# A nanobody against an Acetobacter PadR regulator

The nanobody covers a surface of helix, strand and loop on a PadR family transcriptional regulator from Acetobacter, where basic side chains lie among aromatic residues and prolines.

Target sequence: MAEPNLVQFRKGVLELCVLALLEHADAYGYEIANRLADAIDMGEGTIYPLMRRMQKEKVVVTYLVESPSGPPRKYYRLTEEGRQNLSRQKAAWTGFTRAVNAVLDAGQDGTS

Starting nanobody: EVQLVESGGGLVQAGGSLRLSCVASGIDISDDVLAWYRQPPGNERDWVATIYGDLTYYADSVKGRFTVSRDNAKNTLYLQMNSLEPEDTATYYCWDQDSNIWGQGTLVTVSS

Backbone model:
Amino acid sequence: MAEPNLVQFRKGVLELCVLALLEHADAYGYEIANRLADAIDMGEGTIYPLMRRMQKEKVVVTYLVESPSGPPRKYYRLTEEGRQNLSRQKAAWTGFTRAVNAVLDAGQDGTS
Amino acid sequence: EVQLVESGGGLVQAGGSLRLSCVASGIDISDDVLAWYRQPPGNERDWVATIYGDLTYYADSVKGRFTVSRDNAKNTLYLQMNSLEPEDTATYYCWDQDSNIWGQGTLVTVSS
């Protein structure tokens, strides 16, 4: 569905996006998947394996919350390691994107 | 390829029992939140039971009659259904919440 080049860019930032969402508030898996599908057009087939990996690597922890008349929901929360990882990834992303944009803009400076 | 395949459905008289199986292939479901849902004819899909580790949760309508369990060595989820009632007639689906994958369903018909 997505172009091959765009898929590669999205994969490089997907974990950062999940971490950023969870910095704001704990969230359950469906909510995370929907937000990322809306924001960066990533399919559920990519989001759920990432969430499973992040849990196994202890970047997040999970817990179940009972619903009054429905299934329990699995919520995700950043660990302290996850928060530190988020801080490092934000800094790296900011520096990286600034550098890339400077190169791209230099190529476009002489155009209309 | 990742699949969930249900089996064990059929026709049974009220008061009877059935055991449903859901075999996963292409993915290890040992650490996943797994659930059974059912869709009565002409109705919406309803939650039946959830299992996560040793924790089990049931819809009020099946509590005490149904037991969800799993066998991690066989990568299989089970639903033991006892004291079946005509209202239990539905197509039963297994769901792996962590991968957001559904089985194809198995039909259970309970006759009075």

Numbering is sequential along each chain, not by an antibody scheme. All structures and binding effects here are computed, not measured, and may be mistaken. Each round mutates the running best nanobody and is compared with it.

## Round 1: tyrosine in place of Gln97

Binding after this CDR3 mutation is predicted to be about the same. Glutamine only grazes the target's Tyr48 and Lys74, while tyrosine rests against Lys74, apparently adding little. The starting design stays.

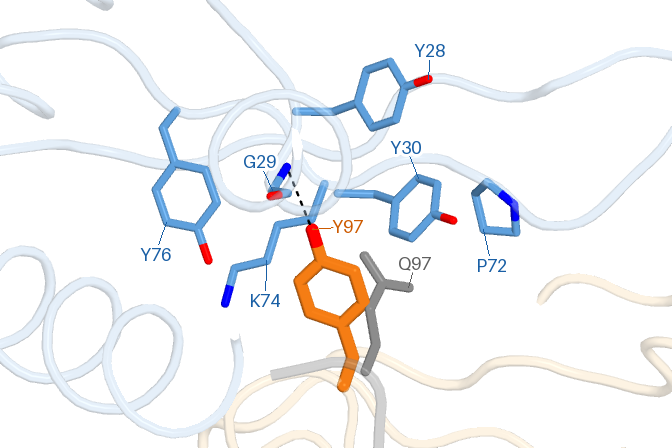
Tyrosine in place of Gln97 near the target's Pro72 and Lys74, with the old side chain gray, the new one orange and target residues blue. Each close-up shows one of several predicted models, with close polar atoms joined by dashes; the text goes by what most predictions agree on, which may be fewer bonds.

## Round 2: tryptophan in place of Asn100

Modeling suggests that the binder gains affinity with this CDR3 mutation. Asparagine hydrogen-bonds to the target's Glu44 and touches Tyr48, whereas tryptophan lies against the target's Gly29, Tyr30 and Ala33. The binder's Ile27 and Asp32 also reach Tyr48. Burying the broad ring plausibly outweighs the lost hydrogen bond. Trp100 is carried forward.

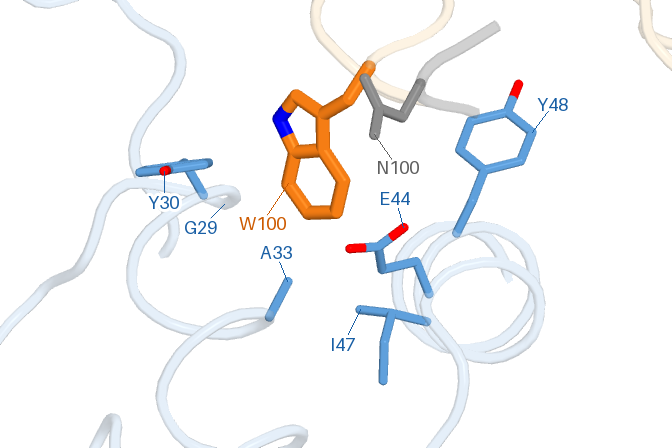
Tryptophan in place of Asn100, with the target's Gly29, Tyr30, Ala33, Glu44 and Tyr48.

## Round 3: isoleucine in place of Leu55, tryptophan of Tyr57, tyrosine of Gln97, glutamate of Asp98

Per the model, this set probably impairs recognition severely. In CDR2, Ile55 makes no lasting contact and Trp57 lacks tyrosine's contact with the target's Leu64. Glu98 keeps the salt bridge to the target's Lys74, but positions 27, 32 and 98 all leave its Tyr48. No single mutation can be blamed, and none is kept.

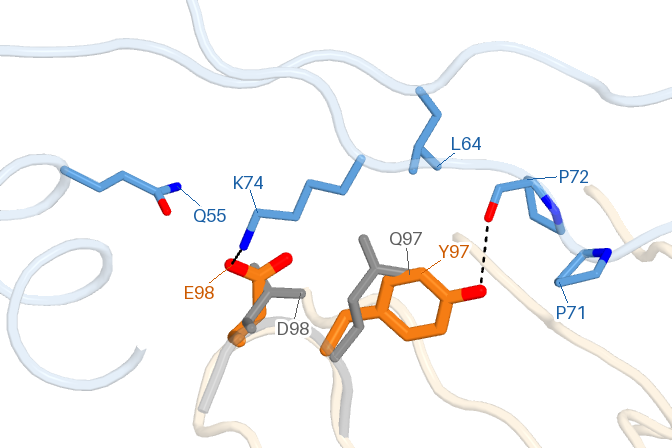
Tyrosine in place of Gln97 and glutamate in place of Asp98 near the target's Pro72 and Lys74, with the old binder overlaid on the new pose.

## Round 4: isoleucine in place of Asp98

According to the structural model, this mutation sharply decreases binding. Isoleucine still touches the target's Lys74 but cannot form aspartate's salt bridge, and the binder's Asp32 loses its bonds to the target's Tyr48 and Arg52. The cost may reflect this wider disturbance as much as the missing charge. Asp98 stays.

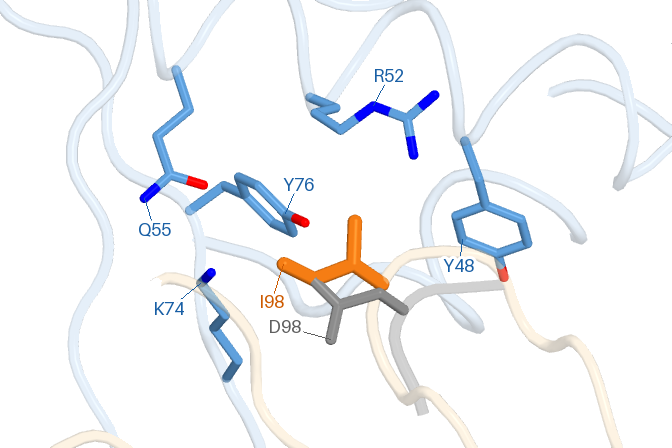
Isoleucine in place of Asp98, with the target's Tyr48, Arg52 and Lys74.

## Round 5: tryptophan in place of Val33, glutamate of Gly53, phenylalanine of Tyr57, tryptophan of Ser99

This form is predicted to perform better than the running best, and its pose shifts. In CDR1, valine meets only the target's Lys74, while Trp33 also covers Leu64, Pro72 and Arg73. Trp99 lies on the target's Pro49 and Arg52, where serine touched Tyr48. Phe57 keeps tyrosine's partners, and Glu53 has no stable contact. The larger rings may bury more surface, though the credit belongs to the set. All four are carried forward.

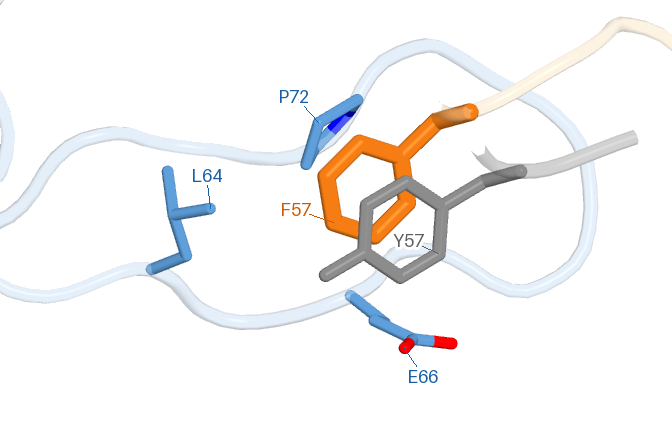
Phenylalanine in place of Tyr57, with the target's Leu64, Glu66 and Pro72.

## Round 6: tyrosine in place of Asp31, Trp33 and Gln97, methionine of Asp98

As modeled, this combination appears to leave binding about unchanged. Tyr33 still covers the target's Leu64 and Pro72 and hydrogen-bonds to the Pro72 backbone. Tyr97 adds contact with the target's Lys74, while Tyr31 finds no steady partner. Met98 stays against the target's Arg52 without the Lys74 salt bridge, so that bridge seems dispensable in this setting. Nothing is kept.

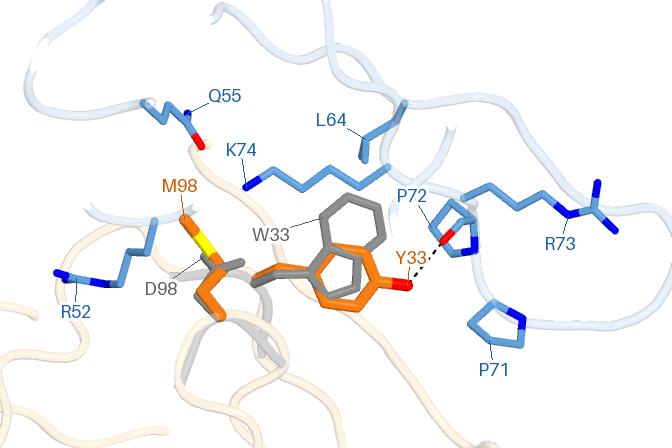
Tyrosine in place of Trp33 and methionine in place of Asp98, with the target's Arg52, Leu64, Pro72 and Lys74.

## Round 7: alanine in place of Trp33

Predicted binding after this mutation is much weaker. Alanine loses the ring's hold on the target's Leu64, Pro72, Arg73 and Lys74, and the binder's Tyr52 loses a hydrogen bond to the target's Gln55. A methyl group is presumably too small to span this strand and loop. Trp33 stays.

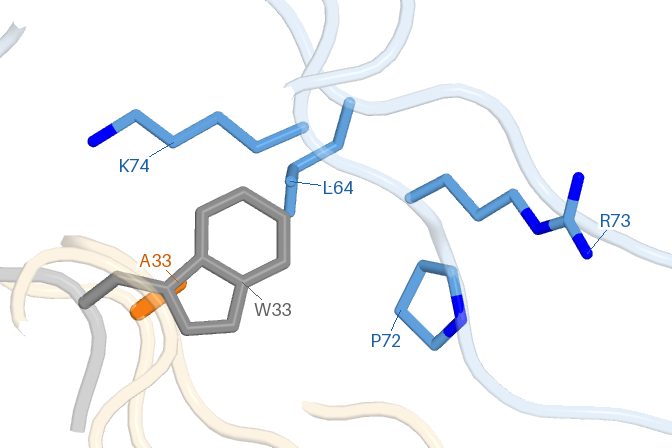
Alanine in place of Trp33, with the target's Leu64, Pro72, Arg73 and Lys74.

## Round 8: phenylalanine in place of Thr50

Modeling suggests that the binder loses affinity with this CDR2 mutation. Threonine sits against the target's Pro72, but phenylalanine meets Pro71 instead, and the binder's Trp33, Trp47 and Phe57 each give up contact with that loop. Another ring probably crowds the site. Thr50 stays.

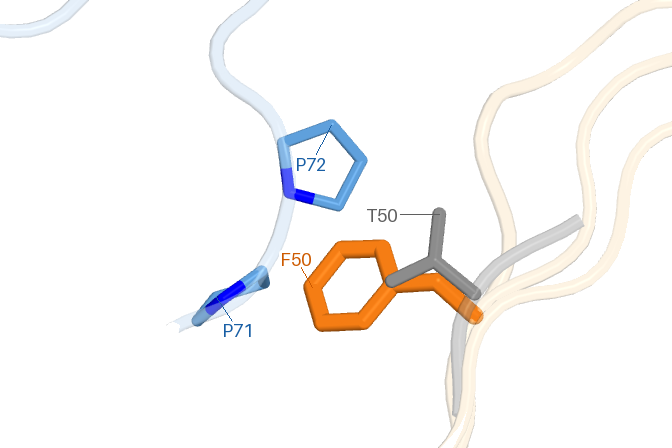
Phenylalanine in place of Thr50, with the target's Pro71 and Pro72.

## Round 9: glutamate in place of Leu55

Per the model, this CDR2 mutation probably enhances recognition. Both side chains merely brush the target's Leu64, so direct contact does not explain the gain. The binder's Trp33 does resettle, trading the target's Leu64 and Arg73 for Pro71 and a hydrogen bond to the Pro72 backbone, which may contribute. Glu55 is carried forward.

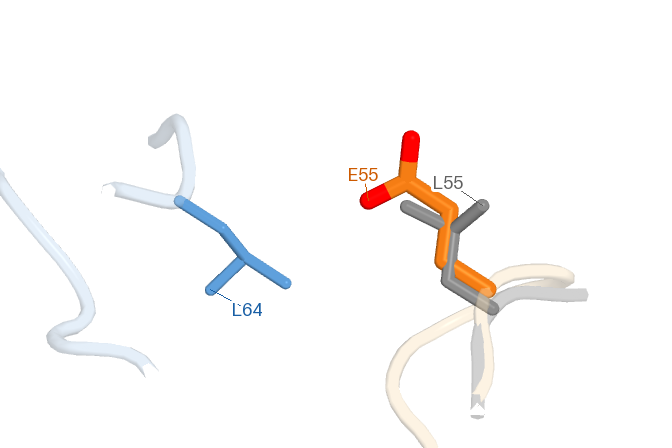
Glutamate in place of Leu55, with the target's Leu64.

## Round 10: leucine in place of Phe57

According to the structural model, this mutation decreases binding. Leucine reaches the same target residues, Leu64, Glu66 and Pro72, but the binder's Tyr52 leaves Leu64 and Trp33 loses its backbone hydrogen bond. A flat ring may support these neighbors better. Phe57 stays.

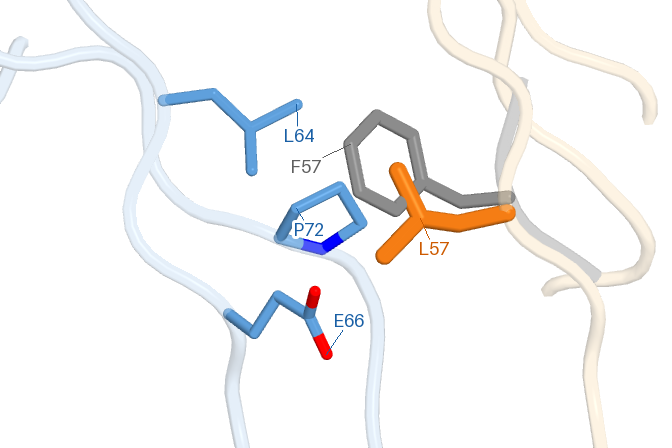
Leucine in place of Phe57, with the target's Leu64, Glu66 and Pro72.

## Round 11: proline in place of Asp32

This CDR1 variant is expected to perform far worse than the running best. Proline gives up aspartate's salt bridge and packing with the target's Arg52, and the binder's Asp28 loses its backbone hydrogen bond to that arginine. The binder's Asp31 and Asp98 pair with Arg52 instead, suggesting that nearby charge alone is not enough. Asp32 stays.

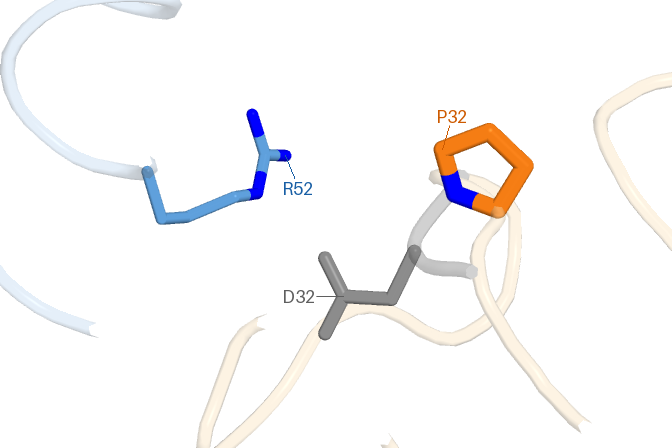
Proline in place of Asp32, with the target's Arg52.

## Round 12: glycine in place of Asp32, leucine of Trp33, isoleucine of Thr50 and Tyr52

As modeled, this set appears to impair binding greatly, and the nanobody cannot be placed reliably. The replaced side chains engaged the target's Arg52, Gln55, Thr62 and the stretch around Pro72. Losing a charge and both rings together may remove too much, but the effects cannot be separated. The set is dropped.

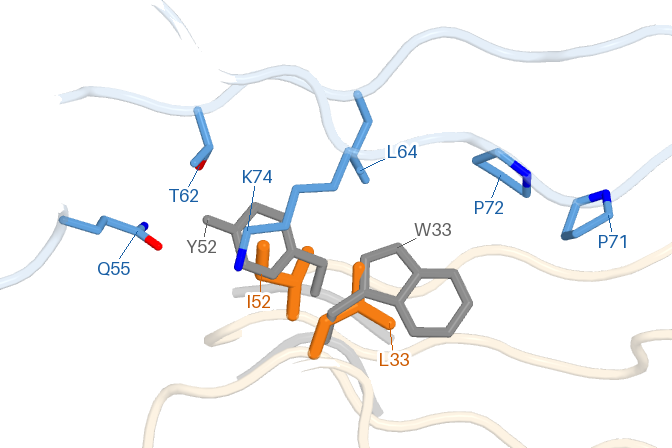
Leucine in place of Trp33 and isoleucine in place of Tyr52, with the target's Gln55, Thr62, Leu64, Pro72 and Lys74.

## Round 13: valine in place of Trp33, tyrosine of Phe57, aspartate of Trp99, asparagine of Trp100

Binding after these mutations is predicted to be much weaker. Val33 misses the target's Pro71 and Pro72, and Asn100 loses tryptophan's contacts with its Glu44, Gly45 and Tyr48. Tyr57 keeps the same partners. Asp99 gains a salt bridge to the target's Arg52, which apparently cannot offset the lost aromatic surface. None is kept.

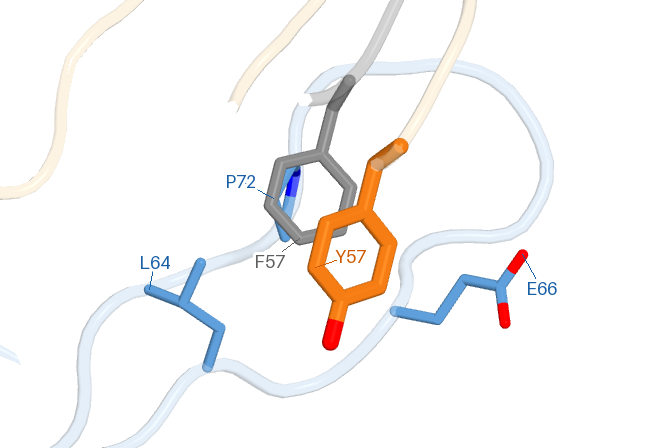
Tyrosine in place of Phe57, with the target's Leu64, Glu66 and Pro72.

## Round 14: asparagine in place of Trp100

Modeling suggests that this reversion alone costs a great deal of affinity. Tryptophan lies along the target's helix at Glu44, Gly45 and Tyr48, and with asparagine no dependable pose emerges. The ring likely anchors CDR3, helped by the room a glycine leaves on a helix. Trp100 stays.

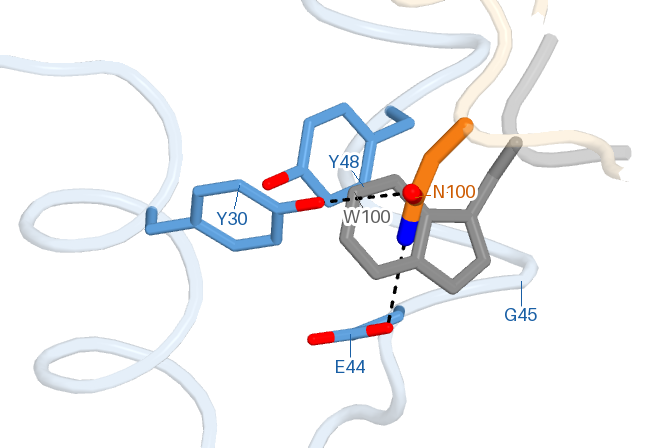
Asparagine in place of Trp100, with the target's Glu44, Gly45 and Tyr48.

## Round 15: glutamate in place of Asp32

Per the model, this mutation probably impairs recognition severely. The salt bridge to the target's Arg52 survives, but the packing against it goes, as do the backbone-mediated hydrogen bonds of the binder's Asp28 and Trp33. The extra methylene may push CDR1 out of position. Asp32 stays.

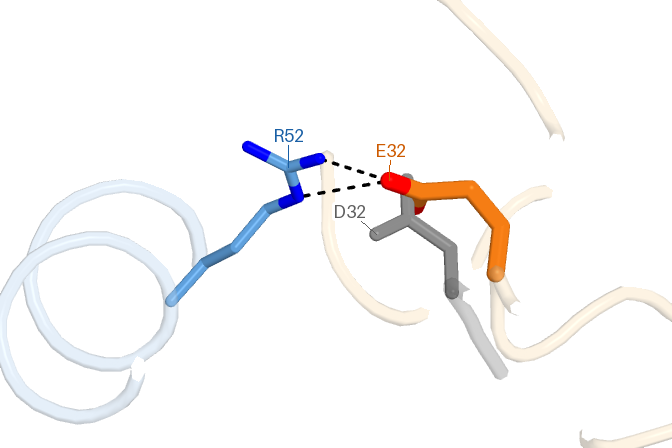
Glutamate in place of Asp32, with the target's Arg52.

## Round 16: serine in place of Asp31, glutamate of Asp32, alanine of Tyr52, leucine of Phe57

According to the structural model, this set decreases binding. Ala52 gives up hydrogen bonds to the target's Gln55 and Thr62, and Leu57 leaves its Leu64. Ser31 gains a hydrogen bond to the target's Lys56, and Glu32 both pairs with and lies against Arg52. This may be why the loss is milder than with Glu32 alone, though the cause is not isolated. The set is dropped.

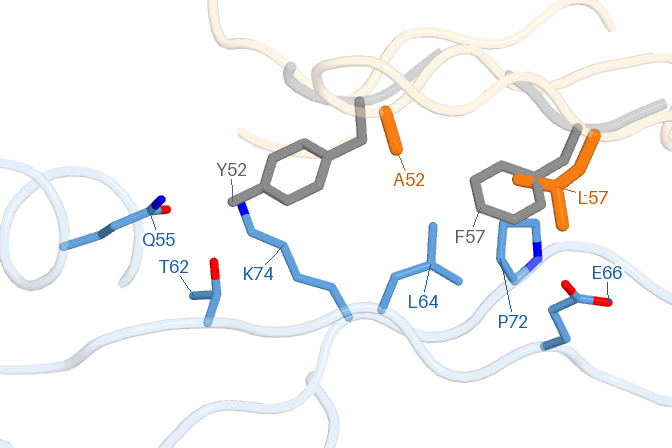
Leucine in place of Phe57 and alanine in place of Tyr52, with the target's Gln55, Thr62, Leu64, Glu66 and Pro72.

## The resulting design

The overall best comes from round 9 and carries Trp33, Glu53, Glu55, Phe57, Trp99 and Trp100. It is predicted to bind far better than the starting nanobody, with a confidently modeled interface.

Final sequence: EVQLVESGGGLVQAGGSLRLSCVASGIDISDDWLAWYRQPPGNERDWVATIYEDETFYADSVKGRFTVSRDNAKNTLYLQMNSLEPEDTATYYCWDQDWWIWGQGTLVTVSS

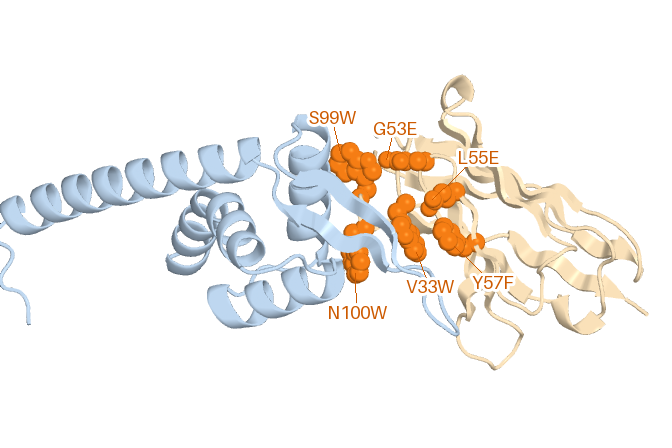
The final complex, with the target pale blue, the binder pale orange and side chains that differ from the start as orange spheres.

## What the target wants from a binder

The predictions favor large aromatics at two sites: the binder's Trp100 on the target's helix at Glu44, Gly45 and Tyr48, and the binder's Trp33 across the target's Pro71, Pro72 and Lys74. Tyrosine at 33 is tolerated in one combination. Around the target's Leu64 and Pro72, they favor a ring at binder position 57 and a compact threonine at 50. The binder's Trp47, Tyr52 and Trp99 add contacts but are never tested alone.

Opposite the target's Arg52, the predictions favor aspartate at binder position 32, where length seems to matter as well as charge. Asp98 pairs with the target's Lys74, though methionine is tolerated in combination. At the binder's peripheral position 55, glutamate is favored over leucine.

The changes to avoid, by these predictions, are small side chains at 33 or 100, proline or glutamate at 32, phenylalanine at 50, leucine at 57 and isoleucine at 98.